# Designing a binder for a DUF2262 domain: edits and their predicted effects

The target is a DUF2262 domain-containing protein from an Armatimonadota bacterium, and the binder is a 94-residue miniprotein.

Target sequence: MRETRITDPVIGELKWEGDRWTGELRLSPRRKTEINISVPDDSEEVPDAARERFAWIMANEKRLRLAVAERMRGDVWSDDPEDTSLSAEQFAERIVAENIDLLAEPKSSEEGAIDFSMWYDDDMLFGGHVLISDFTKDGELLKVEVHG

Starting binder sequence: MRAVIEELLRALRAYVPPPPPPGSDLADRLLKRFERKLTERAEAAGYRLHIVAVPSSDPEAVRRLRELAADVPGAEFIDFNGYRLALWVEPLPR

Predicted complex (target, then binder):
Amino acid sequence: MRETRITDPVIGELKWEGDRWTGELRLSPRRKTEINISVPDDSEEVPDAARERFAWIMANEKRLRLAVAERMRGDVWSDDPEDTSLSAEQFAERIVAENIDLLAEPKSSEEGAIDFSMWYDDDMLFGGHVLISDFTKDGELLKVEVHG
Amino acid sequence: MRAVIEELLRALRAYVPPPPPPGSDLADRLLKRFERKLTERAEAAGYRLHIVAVPSSDPEAVRRLRELAADVPGAEFIDFNGYRLALWVEPLPR
């Protein structure tokens, strides 16, 4: 039995994991970023909407990271002035995208319709946990949760 | 070896909403992330970290985990988001 892999013309190298496509990309010199692409039921095709969202995210990732930084920089788990006095730009330079979840369909929530999520490594600002950040299709930040 | 494991864990603390249910996709992905972070910290300290994780709600799996760990000097147990983990370290080769 052969493992299914493709080269998507927009997203690049993807592997079928049985229920989603996964890939890796480089948004930061510090680490690779995983991408997880959900598909509609009974499909193994990469959705055109996922390609559009991917291209948009690549063009806007810094803005998305800054929005997370502005929301979270006042809430770090540290009393160190170096950590508590970060500007949004400094905070955004500390965190790094480790995963992108592209949803097959927007997910309703009380905060709004979640179109995709960005997972940011916290650079120990939150105890080594991940900042899971939910966005609308227009890139508005709906919420950030510390998980891990 | 217990002291090594305790130091690896000391800096990795959770202030989180209720964890996702064990066996869910998010729970599995967070577990894999936690294991990677611990492994990276252990390697930086000169050790190979071994981790075996089972759902805490599966009594047969937990019993097998205890049996596995009984033969390993210095094995430690922790709970992470509804999983029971057995952890132990070996020094890395030079």
């Amino acid at each position: 039995m052969r493992e299914t892999r493709i080269t998507d013309p927009v997203i690049g190298e993807l592997k079928w994991e049985g229920d989603r496509w996964t890939g890796e990309l480089r948004l930061s010199p510090r680490r690779k970023t995983e991408i997880n692409i959900s598909v509609p039921d009974d499909s193994e095709e990469v959705p055109d909407a996922a390609r559009e969202r991917f291209a948009w995210i690549m063009a806007n990732e810094k803005r998305l990271r800054l929005a997370v930084a502005e929301r979270m920089r006042g809430d770090v788990w540290s009393d160190d002035p170096e950590d508590t006095s970060l500007s949004a730009e400094q905070f955004a330079e500390r965190i790094v995208a480790e995963n992108i979840d592209l949803l097959a369909e927007p997910k309703s929530s009380e905060e709004g319709a979640i179109d995709f999520s960005m997972w940011y490594d916290d650079d120990m600002l939150f105890g080594g946990h991940v900042l899971i950040s939910d966005f609308t299709k227009d890139g508005e930040l709906l919420k950030v949760e510390v998980h891990g | 070896m217990r002291a090594v494991i305790e130091e690896l864990l000391r800096a990795l603390r959770a202030y989180v909403p209720p964890p996702p249910p064990p066996g869910s996709d998010l729970a599995d992905r967070l577990l894999k992330r936690f294991e990677r972070k611990l492994t990276e910290r252990a390697e930086a300290a000169g050790y190979r970290l071994h981790i075996v994780a089972v759902p805490s709600s599966d009594p047969e799996a937990v019993r097998r985990l205890r049996e596995l760990a009984a033969d390993v000097p210095g094995a430690e147990f922790i709970d992470f988001n509804g999983y029971r983990l057995a952890l132990w370290v070996e020094p890395l080769p030079r």

Structures and outcomes alike are computed: each verdict condenses how a structure prediction model sees the interface, and none comes from the laboratory.

## 1. R33Y and R41E

The first variant makes two replacements in the binder's helix 2, R33Y and R41E, and computed binding goes down. In the starting design, the binder's Arg33 forms salt bridges with the target's Glu98 and Asp121, packs against Glu98 and Val130, and hydrogen-bonds through its side chain to the backbone of Gly128. Tyr33 keeps the packing but loses every one of those polar links. A likely reason is that tyrosine, being uncharged, cannot replace arginine's salt bridges. Residue 41 has no steady target contact before or after, while the binder's Glu40 gains a salt bridge with the target's Arg31. The starting design remains the best design so far.

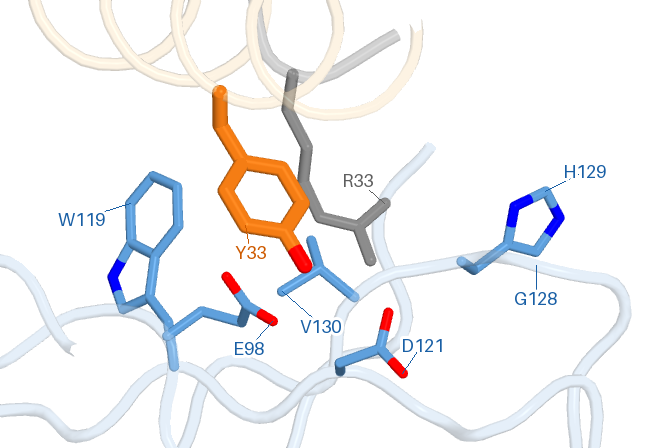
R33Y in close-up, with the old side chain gray, the new one orange and the target's residues blue, including Glu98, Asp121, Gly128 and Val130. In every panel, a dashed line is a polar contact in that particular model; a bond that most other predictions lack is treated as absent in the text.

## 2. D25R and R29I

Two more helix 2 positions change here, D25R and R29I, and the pair is predicted to weaken binding. The binder's Asp25 starts out in a salt bridge with the target's Arg20. Arg25 instead sits against Arg20 with a like charge, though it gains a salt bridge with the target's Asp101. Arg29 originally pairs with that same Asp101 and packs on Trp119; Ile29 keeps only the packing. The binder's Leu30 also loses its contact with Trp119. The loss of arginine's charge at position 29 may contribute, but the two replacements are not separated. Neither is carried forward.

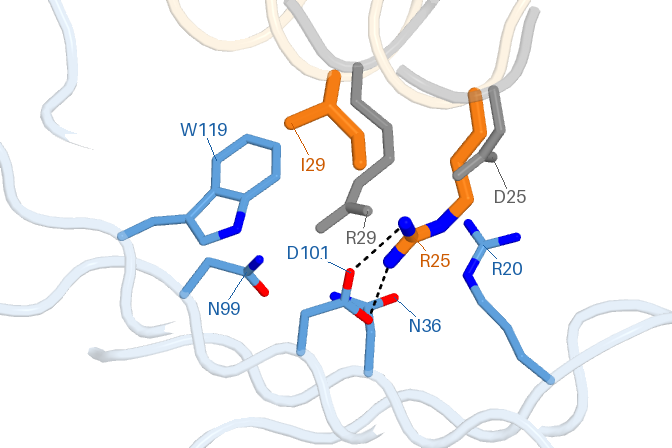
R29I and D25R beside the target's Arg20, Asn36, Asn99, Asp101 and Trp119.

## 3. A11F, L30M and R33M

This variant combines A11F in helix 1 with L30M and R33M in helix 2, and computed binding goes down sharply. Beforehand, the binder's Ala11 lightly touches the target's Met124 and Gly127, Leu30 packs on Trp119 and His147, and Arg33 holds its salt bridges with Glu98 and Asp121. The model no longer places the variant reliably, so there are no new contacts to compare. Methionine at position 33 has no charge with which to engage those acids, which may be part of the problem, but the three replacements cannot be told apart. The starting design stays in place.

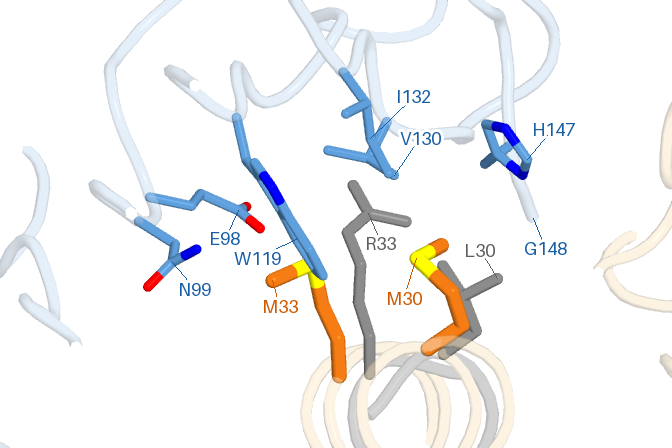
R33M and L30M, with the target's Glu98, Trp119, Val130 and His147 among the residues drawn.

## 4. R13H, V16M and R33N

The replacements are R13H in helix 1, V16M in the loop that follows and R33N in helix 2; together they are predicted to weaken binding. Asn33 hydrogen-bonds to the target's Glu98 and packs on Trp119, but the salt bridges with Glu98 and Asp121, the packing on Val130 and the bond to the Gly128 backbone all disappear. Asparagine is shorter than arginine and neutral, so it plausibly covers less of this polar site. Residue 13 has no steady contact in either form, and residue 16 merely shifts a light touch from Gly148 to His129. New contacts arise elsewhere: the binder's Ala11 packs on Met124, Lys37 pairs with Glu98, and Glu40 pairs with Arg31. They do not offset the loss, and nothing is carried forward.

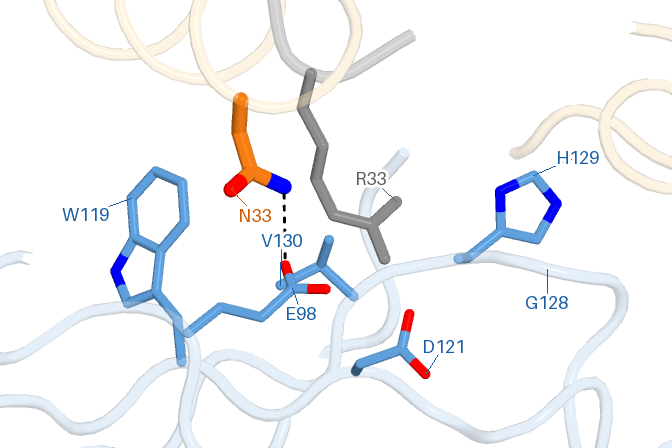
R33N near the target's Glu98, Trp119, Asp121, Gly128, His129 and Val130.

## 5. L12Y, V16R and P18K

One helix 1 replacement, L12Y, joins two in the following loop, V16R and P18K, and computed binding goes up. The contacts do not explain why. The binder's Leu12 packs on the target's Met124, whereas Tyr12 makes only light contact with Gly127 and His129. Val16 gives up a slight touch on Gly148 and Arg16 finds no steady partner. Lys18 gains a slight touch on His147, where Pro18 had no steady contact. The gain therefore belongs to the set of three, and all three are carried forward in the new best design so far.

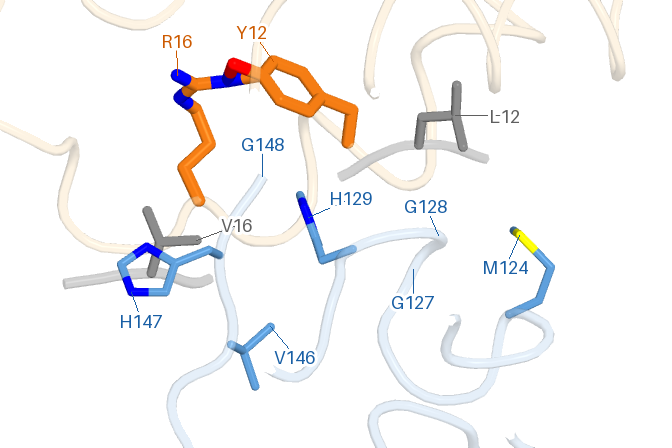
L12Y and V16R, with the target's Met124, Gly127, Gly128 and His129 among the residues drawn.

## 6. P17K, L26W and R29Y

P17K lies in the loop after helix 1, while L26W and R29Y lie in helix 2; the combination is predicted to weaken binding severely. Until now, the binder's Pro17 packs on the target's Trp77, His129, Val146 and His147, Leu26 packs on Trp119, and Arg29 packs on Trp119 while pairing with Asp101. The variant has no dependable predicted placement, so its own contacts cannot be read. Tyr29 carries no positive charge for Asp101, a possible factor, though any of the three could be responsible. The best design so far is unchanged.

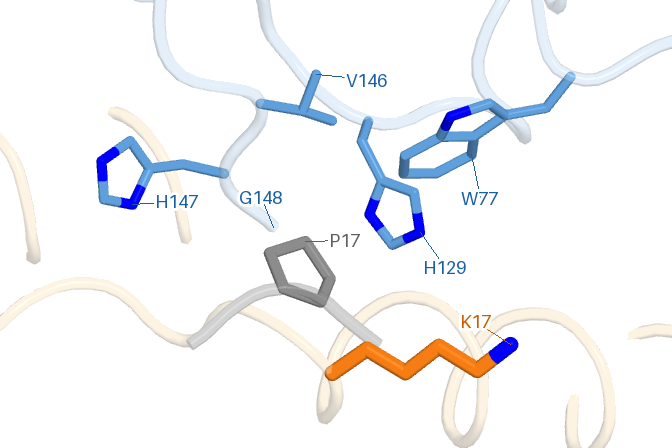
P17K, with the variant laid onto the earlier design's pose, near the target's Trp77, His129, Val146, His147 and Gly148.

## 7. L30F, K37E and R41Q

All three replacements, L30F, K37E and R41Q, fall in helix 2, and computed binding drops by a large margin. The binder's Leu30 had been packing on the target's Trp119, His147 and Gly148. Lys37 had a salt bridge with Asp121 despite lying close to the like-charged Arg31, and Arg41 had no steady contact. Again the prediction gives no trustworthy pose to inspect. Glu37 would bring a negative charge toward the acidic Asp121, which probably hurts, but the share owed to L30F is unknown. None of the three is kept.

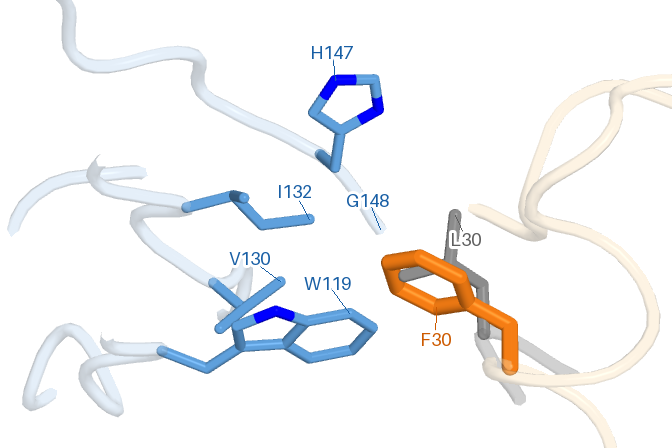
L30F beside the target's Trp119, Val130, Ile132, His147 and Gly148.

## 8. D25R and R33H

This variant pairs D25R with R33H, both in helix 2, and is predicted to strengthen binding. The binder's Arg25 gives up the salt bridge that Asp25 made with the target's Arg20; it now packs on Arg20 despite the like charge and hydrogen-bonds to Asn36. His33 loses the salt bridges with Glu98 and Asp121, yet it hydrogen-bonds to Glu98, keeps its side-chain bond to the Gly128 backbone, and packs on Glu98, His129 and Val130. Nearby, Lys37 adds a salt bridge with Asp122 and packing on Met124, which Arg41 also reaches. Histidine's polar aromatic ring may suit this mixed surface, although the gain is shared with D25R. Both replacements are carried forward.

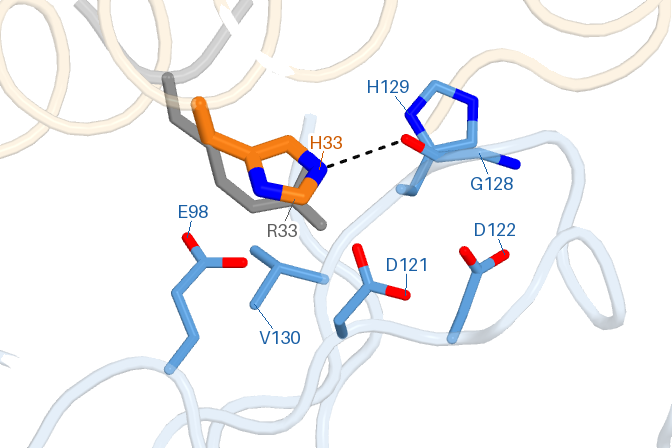
R33H with the target's Glu98, Asp121, Asp122, Gly128, His129 and Val130.

## 9. R29I, L30E and K37V

Three helix 2 replacements, R29I, L30E and K37V, bring computed binding down heavily. In the best design so far, the binder's Arg29 hydrogen-bonds to the target's Asn99, pairs with Asp101 and packs on Trp119. Leu30 packs on Trp119, His147 and Gly148, and Lys37 forms salt bridges with Asp121 and Asp122. No reliable pose emerges for the variant. It removes two positive charges that face target acids and adds a negative one, a plausible cause for the set as a whole. The best design so far stands.

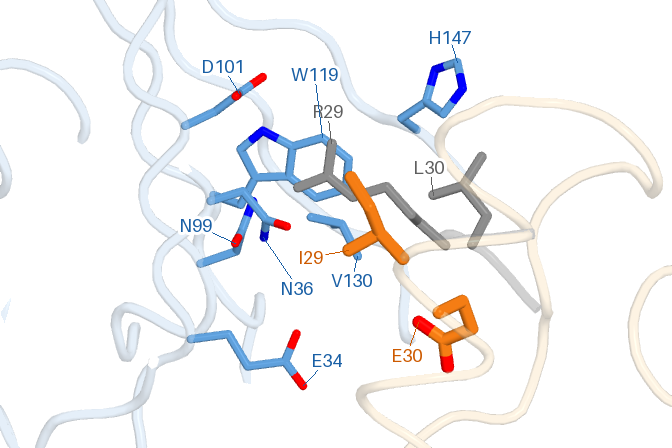
R29I and L30E, with the target's Asn99, Asp101, Trp119 and His147 among the residues drawn.

## 10. A14E, Y15P and H33R

The replacements are A14E at helix 1, Y15P in the adjoining loop and H33R in helix 2, and the variant is predicted to weaken binding. Arg33 recovers the salt bridges with the target's Glu98 and Asp121 and keeps the bond to the Gly128 backbone, but no longer packs on His129. At position 15, the binder's tyrosine packs on Trp77, His129 and Val146 and its backbone hydrogen-bonds to His129; Pro15 only grazes His129. Glu14 loses Ala14's light touch on Trp77. Elsewhere, Arg25 loses its bond to Asn36, Arg29 its bond to Asn99, and Lys37 its salt bridge with Asp122. Proline's smaller, non-aromatic side chain may account for some of the decline. All three replacements are dropped.

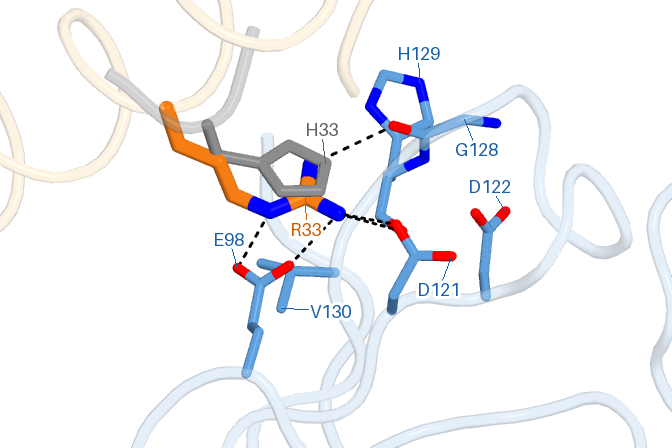
H33R near the target's Glu98, Asp121, Asp122, Gly128, His129 and Val130.

## 11. Y12L and A14F

Both replacements, Y12L and A14F, are in helix 1, and computed binding falls a long way. The binder's Tyr12 now has a side-chain hydrogen bond to the backbone of the target's Gly128 and packs on Gly128 and His129. Leu12 only brushes Gly127, Gly128 and His129. Phe14 exchanges a light touch on Trp77 for one on His129, while Ala11 loses its packing on Gly127 and Arg25 its bond to Asn36. Leucine's nonpolar side chain cannot make tyrosine's hydrogen bond, which may matter here, but A14F could also contribute. Tyr12 and Ala14 remain.

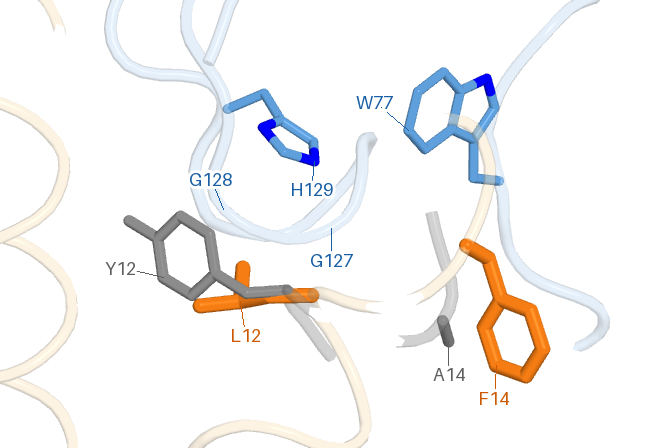
Y12L and A14F with the target's Trp77, Gly127, Gly128 and His129.

## 12. R25D and R66E

R25D in helix 2 is combined with R66E in helix 3, and computed binding is essentially unchanged. The binder's Asp25 forms a salt bridge with the target's Arg20, replacing Arg25's packing on Arg20 and hydrogen bond to Asn36. Arg29 again comes close to the like-charged Arg20. Residue 66 has no steady target contact in either form. The exchange of one set of contacts for another may roughly balance. The best design so far keeps Arg25 and Arg66.

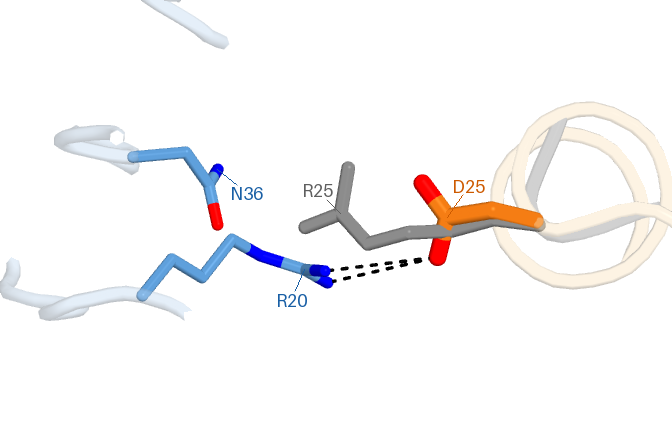
R25D beside the target's Arg20 and Asn36.

## 13. R25W and R29N

With R25W and R29N, both in helix 2, the variant is predicted to weaken binding. The binder's Trp25 packs broadly, on the target's Arg20, Asn36, Asp101 and Trp119. Asn29 retains packing on Trp119 but loses the hydrogen bond to Asn99 and the salt bridge with Asp101. His33 also gains packing on Asp121. The added aromatic surface evidently does not compensate, perhaps because neutral asparagine cannot pair with Asp101 as arginine does. Neither replacement is carried forward.

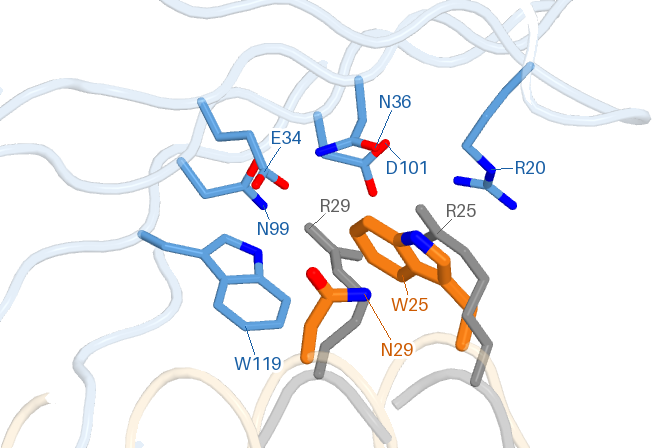
R25W and R29N, with the target's Arg20, Asn36, Asn99, Asp101 and Trp119 among the residues drawn.

## 14. Y15R and F80L

Y15R changes the loop after helix 1, F80L changes strand 2, and computed binding goes up. The binder's Arg15 still packs on the target's Trp77 and keeps the backbone hydrogen bond to His129, but loses tyrosine's packing on His129 and Val146. Leu80 touches Gly148 only lightly, where Phe80 packs on it. Meanwhile, the binder's Lys32 gains a salt bridge with the target's Glu34. That new charge pair may help, but the direct contacts at the two changed positions do not explain the gain. Both replacements are carried forward.

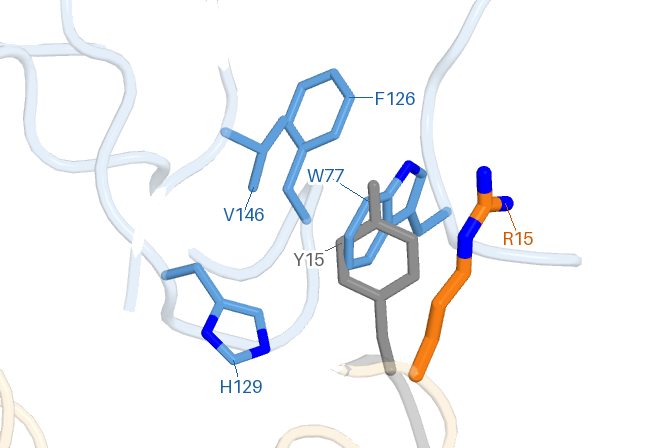
Y15R near the target's Trp77, Phe126, His129 and Val146.

## 15. P17A and R25D

This variant joins P17A in the loop after helix 1 with R25D in helix 2, and computed binding stays about level. The binder's Ala17 loses contact with the target's Trp77 but still packs on His129, Val146, His147 and Gly148. Asp25 again trades the Asn36 bond for a salt bridge with Arg20. Lys18 pairs with Glu145, although it also nears the like-charged Lys143, while Arg15 loses its backbone bond to His129. These gains and losses may offset one another. Pro17 and Arg25 are retained.

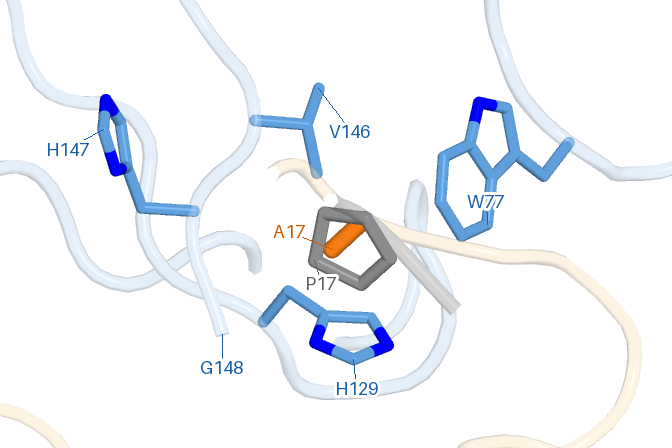
P17A with the target's Trp77, His129, Val146, His147 and Gly148.

## 16. P17A, P19Q and E60D

Two loop replacements, P17A and P19Q, accompany E60D in helix 3, and the predicted effect on binding is close to nil. The binder's Ala17 again loses only the contact with the target's Trp77. Gln19 gains a side-chain hydrogen bond to the Gly148 backbone, and Lys18 gains a salt bridge with Glu145 and a backbone-to-backbone bond with Val146. Against that, Arg15 loses its backbone bond to His129 and Asn81 its side-chain bond to the Gly148 backbone. Residue 60 has no steady contact either way. A rough balance of polar contacts is a reasonable reading, and no replacement is adopted.

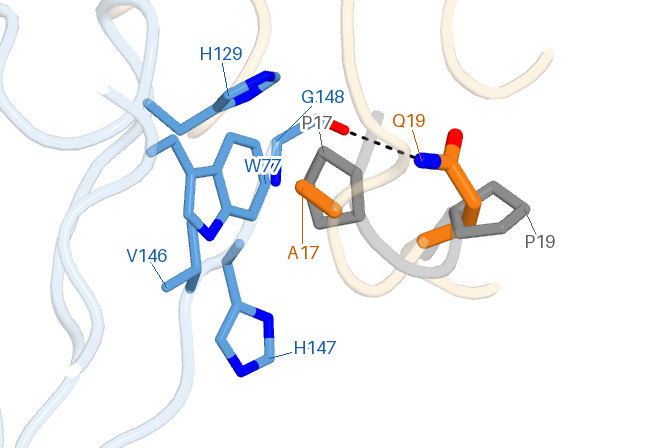
P17A and P19Q beside the target's Trp77, His129, Val146, His147 and Gly148.

## The overall best design

The best design overall is the variant from trial 14. It carries L12Y, Y15R, V16R, P18K, D25R, R33H and F80L, and its computed binding is far better than that of the starting design.

Final binder sequence: MRAVIEELLRAYRARRPKPPPPGSRLADRLLKHFERKLTERAEAAGYRLHIVAVPSSDPEAVRRLRELAADVPGAEFIDLNGYRLALWVEPLPR

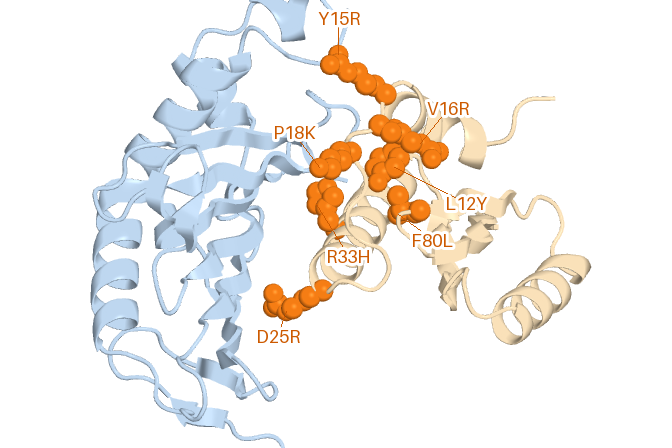
The whole final complex, with the target pale blue, the binder pale orange and the side chains that differ from the start shown as orange spheres.

## What this target wants from a binder

The predictions favor a helix 2 that combines positive charge with a greasy stripe. Arg29 is the clearest case for charge: it meets the target's Asp101 and Trp119, and every variant replacing it, with isoleucine, tyrosine or asparagine, does worse. Lys37 faces Asp121 and Asp122, and both glutamate and valine there accompany large losses. Leu26 and Leu30 supply the nonpolar contact with Trp119; their tested replacements all accompany large losses too. Each of these changes came with others, so the evidence is consistent but not isolated.

Position 33 needs a side chain that can satisfy a polar site around Glu98 and the Gly128 backbone. Histidine is favored, arginine is workable, and tyrosine, methionine and asparagine all appear in weaker variants. Position 25 is more tolerant: aspartate and arginine score alike when exchanged in the later designs, while tryptophan appears only in a weaker one.

Around the loop after helix 1, the predictions favor tyrosine at 12 and arginine at 15, with proline at 15 best avoided. Position 17 accepts proline or alanine, but lysine appears only in a much weaker variant.

In short, the predictions favor keeping positive charge toward the target's acids and leucine against Trp119, and they caution against placing negative charge near Asp121 or trading away polar contacts for bulk alone.